Q: How does a binder cover a helical patch of leucines and aromatic rings edged by an acidic loop? That is the problem posed by SpiC, a Yersinia pathogenicity island chaperone.

The target: MRNILEMQPLVSDIDLSDVNLIHFNLKDIPSKAIDYGHSICIGVFLVDRKAISDATIRYITLLLMSLEETQDFALQLSLDSWWLWYRNTVEANTDMQHELSIKIEQLYGFIQYLYSLVTMINSPKNKNLFKARIATGGVIP

The starting nanobody: QVQLQESGGGLVQAGGSLRLSCAASGSLSSSNVTGWYRQAPGKQREFVAISIRDIILYAGSVKGRFTISRDNAKNTVYLQMNSLEPEDTAVYYCNVFKKFQQYWGQGTQVTVSA

Predicted complex (target, then binder):
């Protein structure tokens, strides 16, 4: 795990002092990785729990379910923070370095998009914040 | 790479209607996020409408007046704006999120006179 992370251009500040997980930065984003052997999980900080409305986090959840490219992504509320996690199953016939490099760049692109959404949707200036609608032939109040 | 070009802006009286179009240079699919944002002079850019598949989110200030739609065969995103108000005056930007990249248009001016 560590050697693969060290080779990633976006990864810096690898910290191994915690025996249970690897802390690092994805550029300037607090991040962590867990190696379960048969799978590798990478988490990136999204937002403090108190800094995001329930409506905004529900919209992000629907977005994750709607994008084809985010099937391996999940949101986690850990104590006071929301985290975006990626899980990769280790396969014997794959170049793990190359696959992880692709997924790290995708994770970075997605978290940057989510930051822009949180800023624009969750703004204090948006006093009429509107709940997500599902266009299934009706309106969800 | 996706390039976006907005059109359909202009000057309209309050209560009037405009339809904005956003032409994309690359193909669009229902799994791409499309949206409209706006920015008034001296203000931060704000969310107007976002669409992915059958899920649509509107800003509260435009709900019931604006409708986002798309025609994927024409690689075009639309914003139908009805019952326009002076506070809707802004530069309107098209946005696409595709393959983990965000793309912005150059914007089109909408001006609503009293």
């Amino acid at each position: 795990m560590r050697n693969i992370l060290e080779m990633q251009p976006l990864v810096s500040d690898i910290d191994l002092s915690d025996v249970n997980l690897i802390h690092f930065n994805l550029k300037d984003i607090p991040s962590k990785a867990i190696d379960y052997g048969h799978s590798i999980c990478i988490g990136v900080f999204l937002v403090d729990r108190k800094a995001i409305s329930d409506a905004t986090i529900r919209y992000i959840t629907l977005l994750l379910m709607s994008l084809e490219e985010t099937q391996d992504f999940a949101l986690q509320l850990s104590l006071d923070s929301w985290w975006l996690w990626y899980r990769n199953t280790v396969e014997a016939n794959t170049d793990m370095q190359h696959e992880l490099s692709i997924k790290i760049e995708q994770l970075y692109g997605f978290i940057q998009y989510l930051y822009s959404l949180v800023t624009m949707i969750n703004s204090p200036k948006n006093k009429n914040l509107f709940k997500a609608r599902i266009a299934t032939g009706g309106v969800i109040p | 790479q996706v390039q976006l070009q907005e059109s359909g802006g202009g000057l309209v009286q309050a209560g009037g209607s405009l339809r904005l179009s956003c032409a994309a240079s690359g193909s669009l699919s229902s799994s791409n996020v499309t949206g409209w944002y706006r920015q008034a002079p001296g203000k931060q850019r704000e969310f107007v409408a976002i669409s992915i598949r059958d899920i649509i989110l509107y800003a509260g200030s435009v709900k019931g007046r604006f409708t986002i739609s798309r025609d994927n065969a024409k690689n075009t995103v639309y914003l139908q704006m009805n019952s326009l108000e002076p506070e809707d005056t802004a530069v309107y930007y098209c946005n696409v999120f595709k393959k983990f990249q965000q793309y912005w248009g150059q914007g089109t001016q909408v001006t609503v006179s009293a």

A: Every structure here is computed, and so is every gain, loss or tie; nothing is measured. Numbering is sequential along each chain, with no antibody scheme. Each round mutates the working design, the best nanobody so far.

Q: With p.Ile56Leu and p.Phe100Gln, is predicted binding stronger or weaker?

A: Much weaker. In CDR2, Ile56 only grazes the target, but Phe100 in CDR3 lies against target Glu69, Thr70, Phe73, Gln106 and Phe110. The variant has no reliable pose, plausibly because an amide replaces that ring poorly.

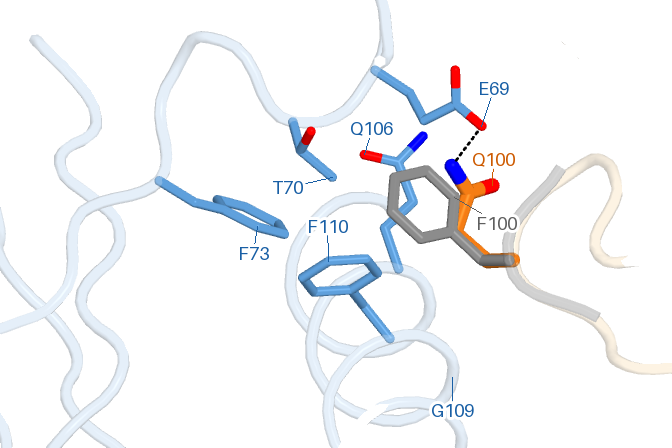
Binder p.Phe100Gln (old side chain gray, new orange) beside target Phe73, Gln106 and Phe110 (blue). Only one of the repeated predictions is pictured each time, with dashes for its possible hydrogen bonds; only those that persist from model to model count as bonds in the text.

Q: If the working design acquires p.Arg53Leu, p.Leu57His and p.Asn95Arg, which way does modelled binding move?

A: Sharply downward. In CDR2, Arg53 hydrogen-bonds to the target's Ser66 backbone, which a leucine side chain cannot do, and Leu57 meets target Tyr59, Ile121 and Phe130. CDR3's Asn95 skims target Tyr113. No convincing pose remains to separate their effects.

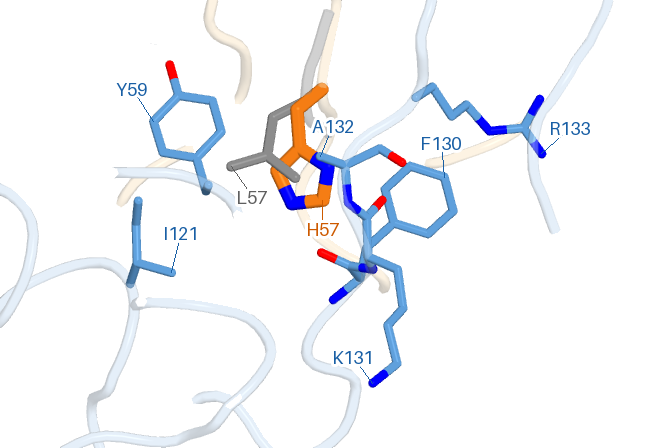
Binder p.Leu57His, overlaid on the earlier pose, near target Tyr59, Ile121 and Phe130.

Q: Are p.Thr34Val, p.Ile52Val and p.Ile55Leu a predicted gain or loss?

A: A gain, and this becomes the working design. In CDR2, Leu55 settles against target Leu62, which Ile55 only brushed. Val52 keeps target Ser66 but gives up Leu63 and Leu67, while binder Val33 picks up Leu67. CDR1 position 34 makes no steady contact either way. Better nonpolar fit may explain it, though no mutation is isolated.

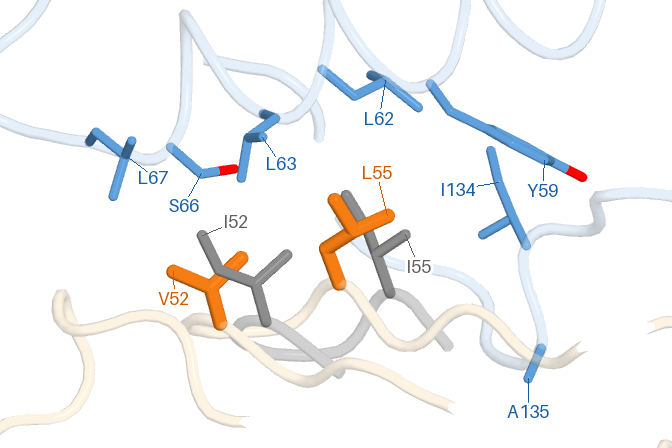
Binder p.Ile55Leu and p.Ile52Val near target Leu62, Leu63, Ser66 and Leu67.

Q: Going by the predictions, would I regret ordering p.Leu55Gly, p.Lys99Arg and p.Phe100Leu?

A: Probably; binding worsens. Gly55 loosens the hold on target Leu62, Leu100 loses target Thr70 and Phe73, and CDR3's Arg99 only grazes target Glu69. The smaller side chains likely bury less surface.

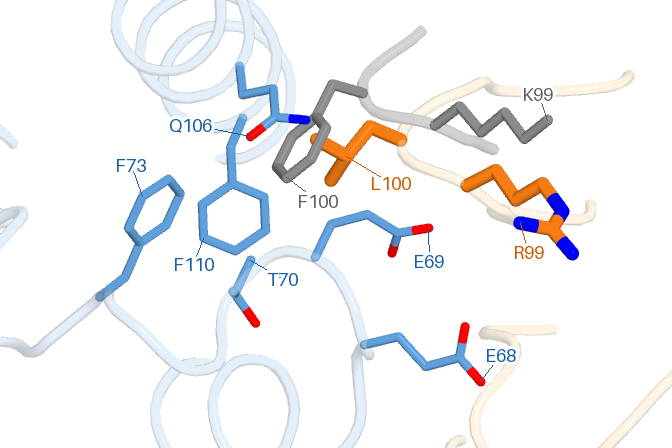
Binder p.Phe100Leu and p.Lys99Arg near target Glu69, Thr70 and Phe73.

Q: Are p.Ser31Ala and p.Ile56Val expected to enhance or reduce affinity?

A: Neither. CDR1 position 31 skims target Leu67 before and after. Val56 lets go of target Ala135, apparently a dispensable contact. The working design stays.

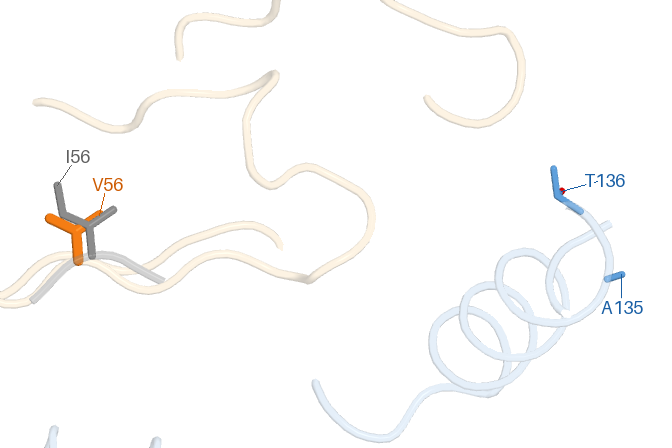
Binder p.Ile56Val near target Ala135 and Thr136.

Q: Is p.Ile56Val with p.Phe100Tyr bad news for predicted binding?

A: Yes. Tyr100 gains a hydrogen bond to the target's Glu69 backbone but loses Thr70. Val56 again releases target Ala135, which seemed harmless before, so suspicion falls on the added hydroxyl.

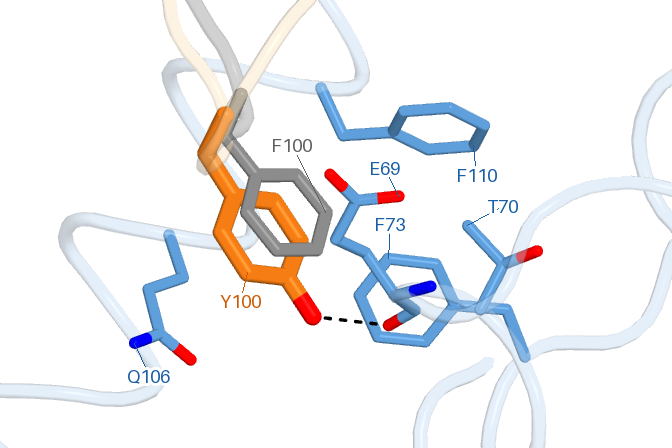
Binder p.Phe100Tyr among target Glu69, Thr70, Phe73 and Phe110.

Q: Do p.Leu57Gly and p.Phe97Ser make a stronger or weaker predicted binder?

A: A far weaker one, without a dependable pose. Leu57 rests on target Tyr59, and CDR3's Phe97 covers target Gly109, Phe110 and Tyr113. Both mutations strip away nonpolar bulk, which probably leaves those rings uncovered.

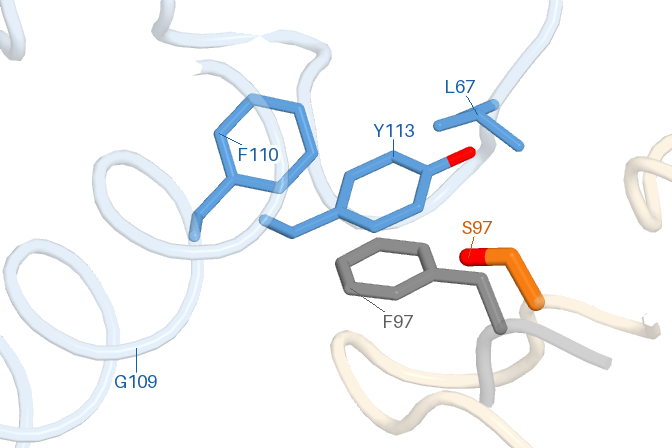
Binder p.Phe97Ser near target Gly109, Phe110 and Tyr113.

Q: Where does modelled binding go with p.Asp54Asn and p.Leu57Met?

A: It stays about flat, so neither is kept. CDR2 position 54 has no steady contact before or after, and flexible, nonpolar Met57 still meets target Tyr59. The pose shifts, bringing binder Ile50 against target Leu117.

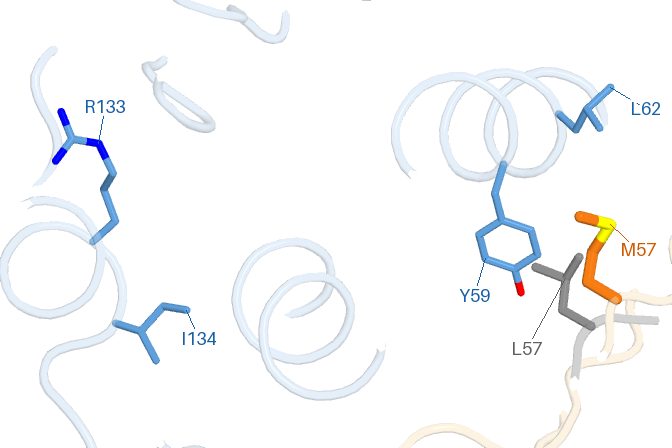
Binder p.Leu57Met near target Tyr59 and Leu62.

Q: Are p.Tyr58Trp and p.Phe100Ala a computed gain or loss?

A: A loss. In CDR2, Trp58 leans on target Phe130, which Tyr58 hardly reached, but Ala100 retains only target Gln106. The new contact seemingly cannot repay the missing ring.

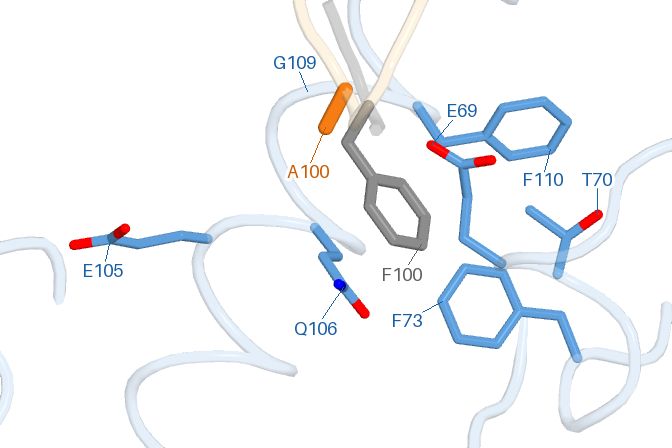
Binder p.Phe100Ala near target Phe73, Gln106 and Phe110.

Q: Do the predictions make p.Ile50Lys, p.Asp54Gly and p.Phe97His a regrettable order?

A: Yes, binding falls steeply, with no credible pose. CDR2's Ile50 skims target Tyr113, Asp54 has no steady partner, and Phe97 covers target Phe110 and Tyr113. Charged lysine and polar histidine may both suit those rings poorly.

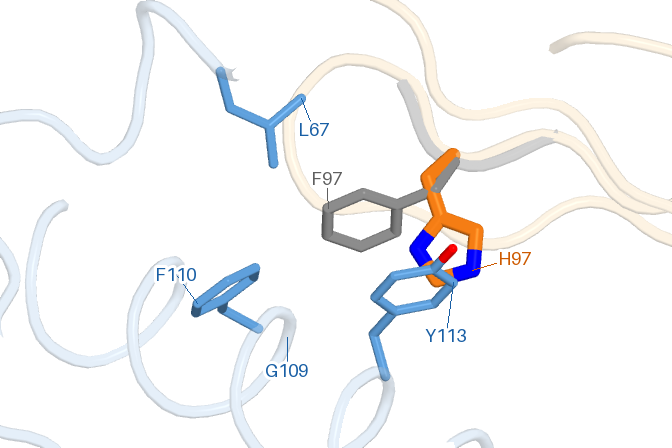
Binder p.Phe97His, overlaid on the earlier pose, near target Phe110 and Tyr113.

Q: Should I expect p.Leu57Phe and p.Gln102Arg to enhance or reduce affinity?

A: Expect a large reduction, with the pose unresolved. Leu57 sits against target Tyr59, where a rigid ring may not fit. CDR3's Gln102 lies on target Tyr113 and hydrogen-bonds to Ser116, an arrangement the longer arginine could disrupt.

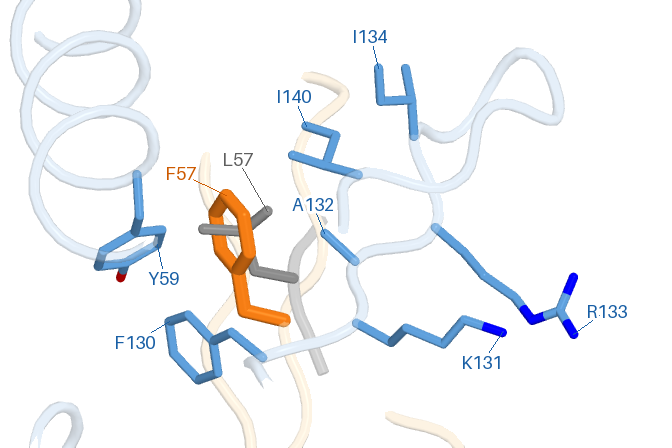
Binder p.Leu57Phe near target Tyr59 and Phe130.

Q: Are p.Phe97Leu and p.Phe100Asn bad news for modelled binding?

A: Very bad; no pose is trustworthy. Both binder rings that flank target Phe110 disappear, presumably taking much of the buried surface with them.

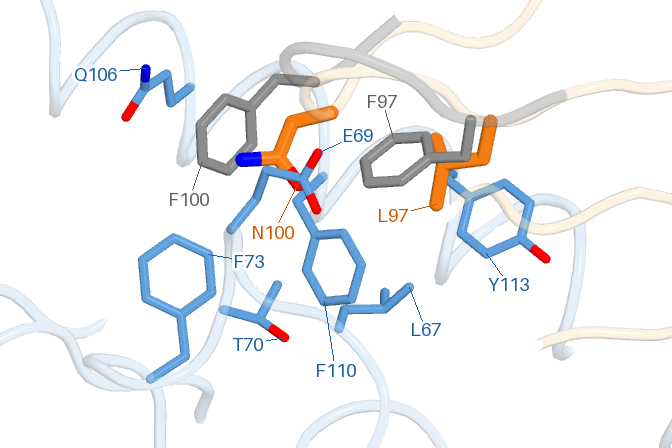
Binder p.Phe100Asn and p.Phe97Leu near target Phe73, Phe110 and Tyr113.

Q: With p.Val33Trp, p.Ile56Tyr and p.Phe97Tyr, is predicted binding stronger or weaker?

A: Much weaker. CDR1's Val33 touches target Leu67 and Tyr113, Ile56 meets target Ala135, and Phe97 lies against target Gly109, Phe110 and Tyr113. Every replacement is larger, so crowding is plausible, but there is no firm pose to check.

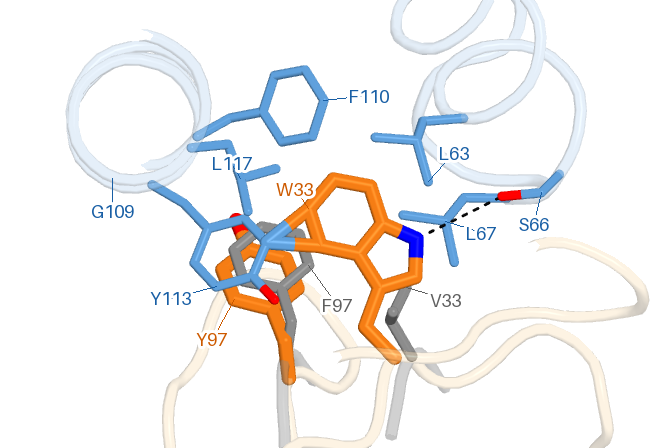
Binder p.Val33Trp and p.Phe97Tyr near target Leu67, Phe110 and Tyr113.

Q: Which way do p.Arg53Glu, p.Tyr58Leu and p.Phe100Leu move computed binding?

A: Far downward. Leu100 again loses target Thr70 and Phe73, although Leu58 gains a backbone hydrogen bond with target Phe130. Glu53 still touches target Ser66, but its negative charge may be unwelcome near the acidic loop.

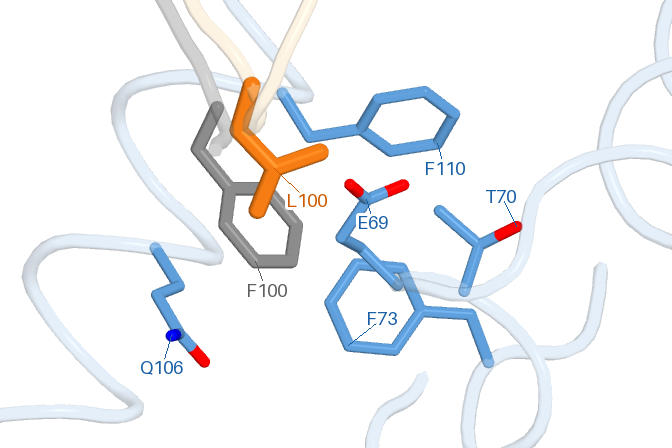
Binder p.Phe100Leu near target Thr70, Phe73 and Phe110.

Q: Are p.Asp54Asn and p.Phe97Leu a predicted gain or loss?

A: A loss. Asn54 now touches target Ile134, while Leu97 keeps target Phe110 and Tyr113 but misses Gly109. Asn54 appeared tolerable earlier, which points to leucine filling the ring's space incompletely.

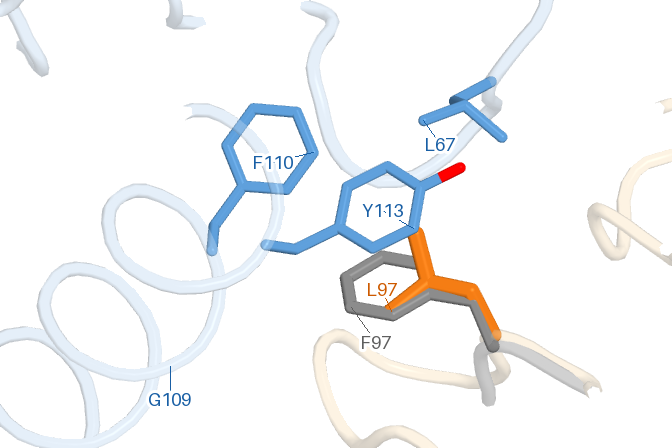
Binder p.Phe97Leu near target Gly109, Phe110 and Tyr113.

Q: On predicted binding, would I regret p.Phe97Arg and p.Phe100His?

A: Very likely; it drops sharply, and no pose is convincing. Charged and polar side chains replace the rings around target Phe110, and burying them probably costs too much.

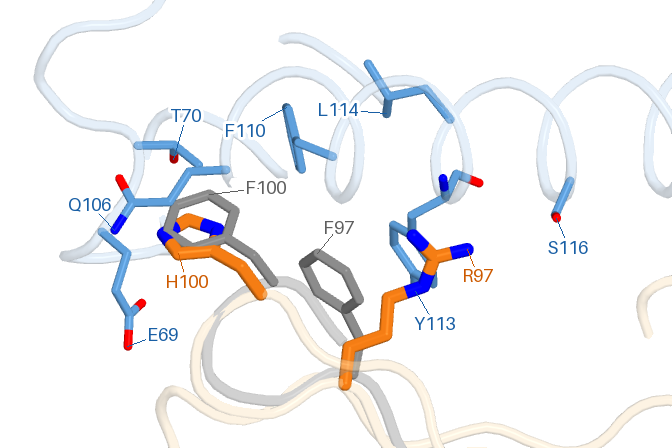
Binder p.Phe97Arg and p.Phe100His, overlaid on the earlier pose, near target Gln106, Phe110 and Tyr113.

Q: Are p.Leu57Ile and p.Phe97Thr expected to enhance or reduce affinity?

A: To reduce it. Ile57 keeps target Tyr59 and adds Leu129 and Phe130, but Thr97 holds only target Tyr113, and binder Val33 loses target Leu67. The lost packing probably outweighs the new.

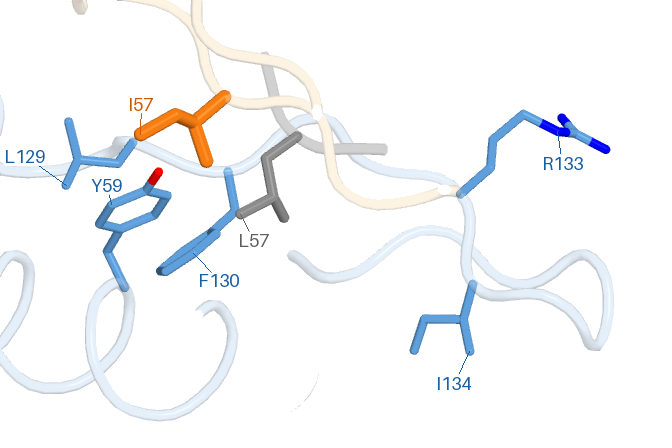
Binder p.Leu57Ile near target Tyr59, Leu129 and Phe130.

Q: Are p.Asn32Asp and p.Gln101Lys bad news for predicted binding?

A: No, good news, and both are kept. Neither CDR1 position 32 nor CDR3 position 101 touches the target steadily, before or after, and binder Val52 loses target Ser66. The contacts do not explain this gain.

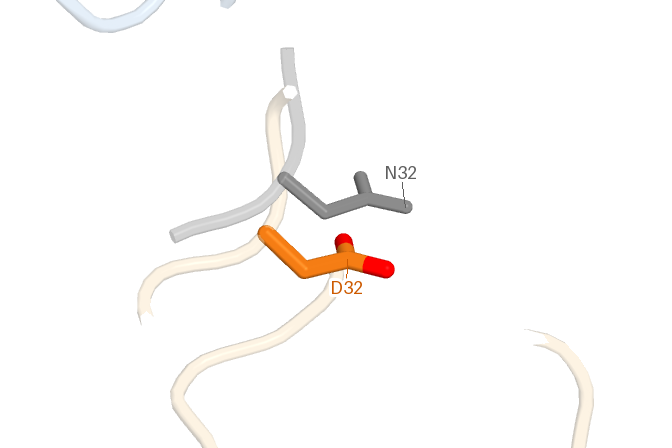
Binder p.Asn32Asp, with no target residue near enough to draw.

Q: Which design comes out best?

A: That one, combining p.Asn32Asp, p.Thr34Val, p.Ile52Val, p.Ile55Leu and p.Gln101Lys. It is predicted to bind far better than the start, with a confidently modelled interface.

Its sequence: QVQLQESGGGLVQAGGSLRLSCAASGSLSSSDVVGWYRQAPGKQREFVAISVRDLILYAGSVKGRFTISRDNAKNTVYLQMNSLEPEDTAVYYCNVFKKFKQYWGQGTQVTVSA

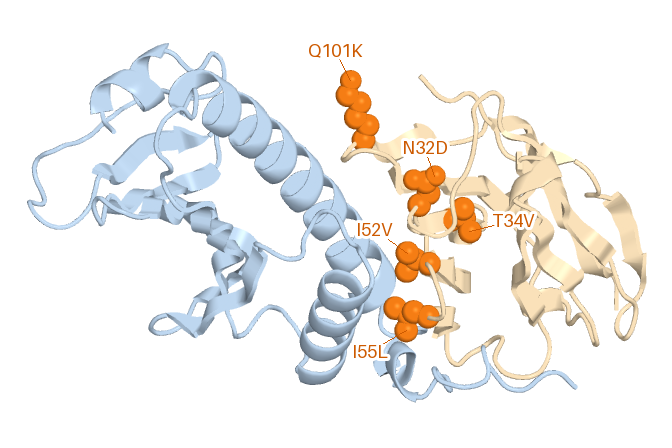
The final complex, with the target pale blue, the binder pale orange and the changed side chains as orange spheres.

Q: So what does this target want from a binder?

A: The predictions favor phenylalanine at binder positions 97 and 100, covering target Phe73, Phe110 and Tyr113. Every variant replacing either fares worse, though always alongside other mutations.

Around that core they favor moderate nonpolar side chains: Val33 on target Leu63 and Leu67, Leu55 on target Leu62, and leucine or methionine at 57 on target Tyr59. Binder Arg53 bonds to the target's Ser66 backbone and forms a salt bridge with Glu68, while binder Gln102 hydrogen-bonds to target Ser116. Framework Tyr37, Arg45, Phe47 and Trp104 surround target Met120.

They disfavor shrinking the central rings or making them polar, and combinations that put aromatic bulk at 33 or 57. An extra contact at the rim does not appear to repay lost packing in the core.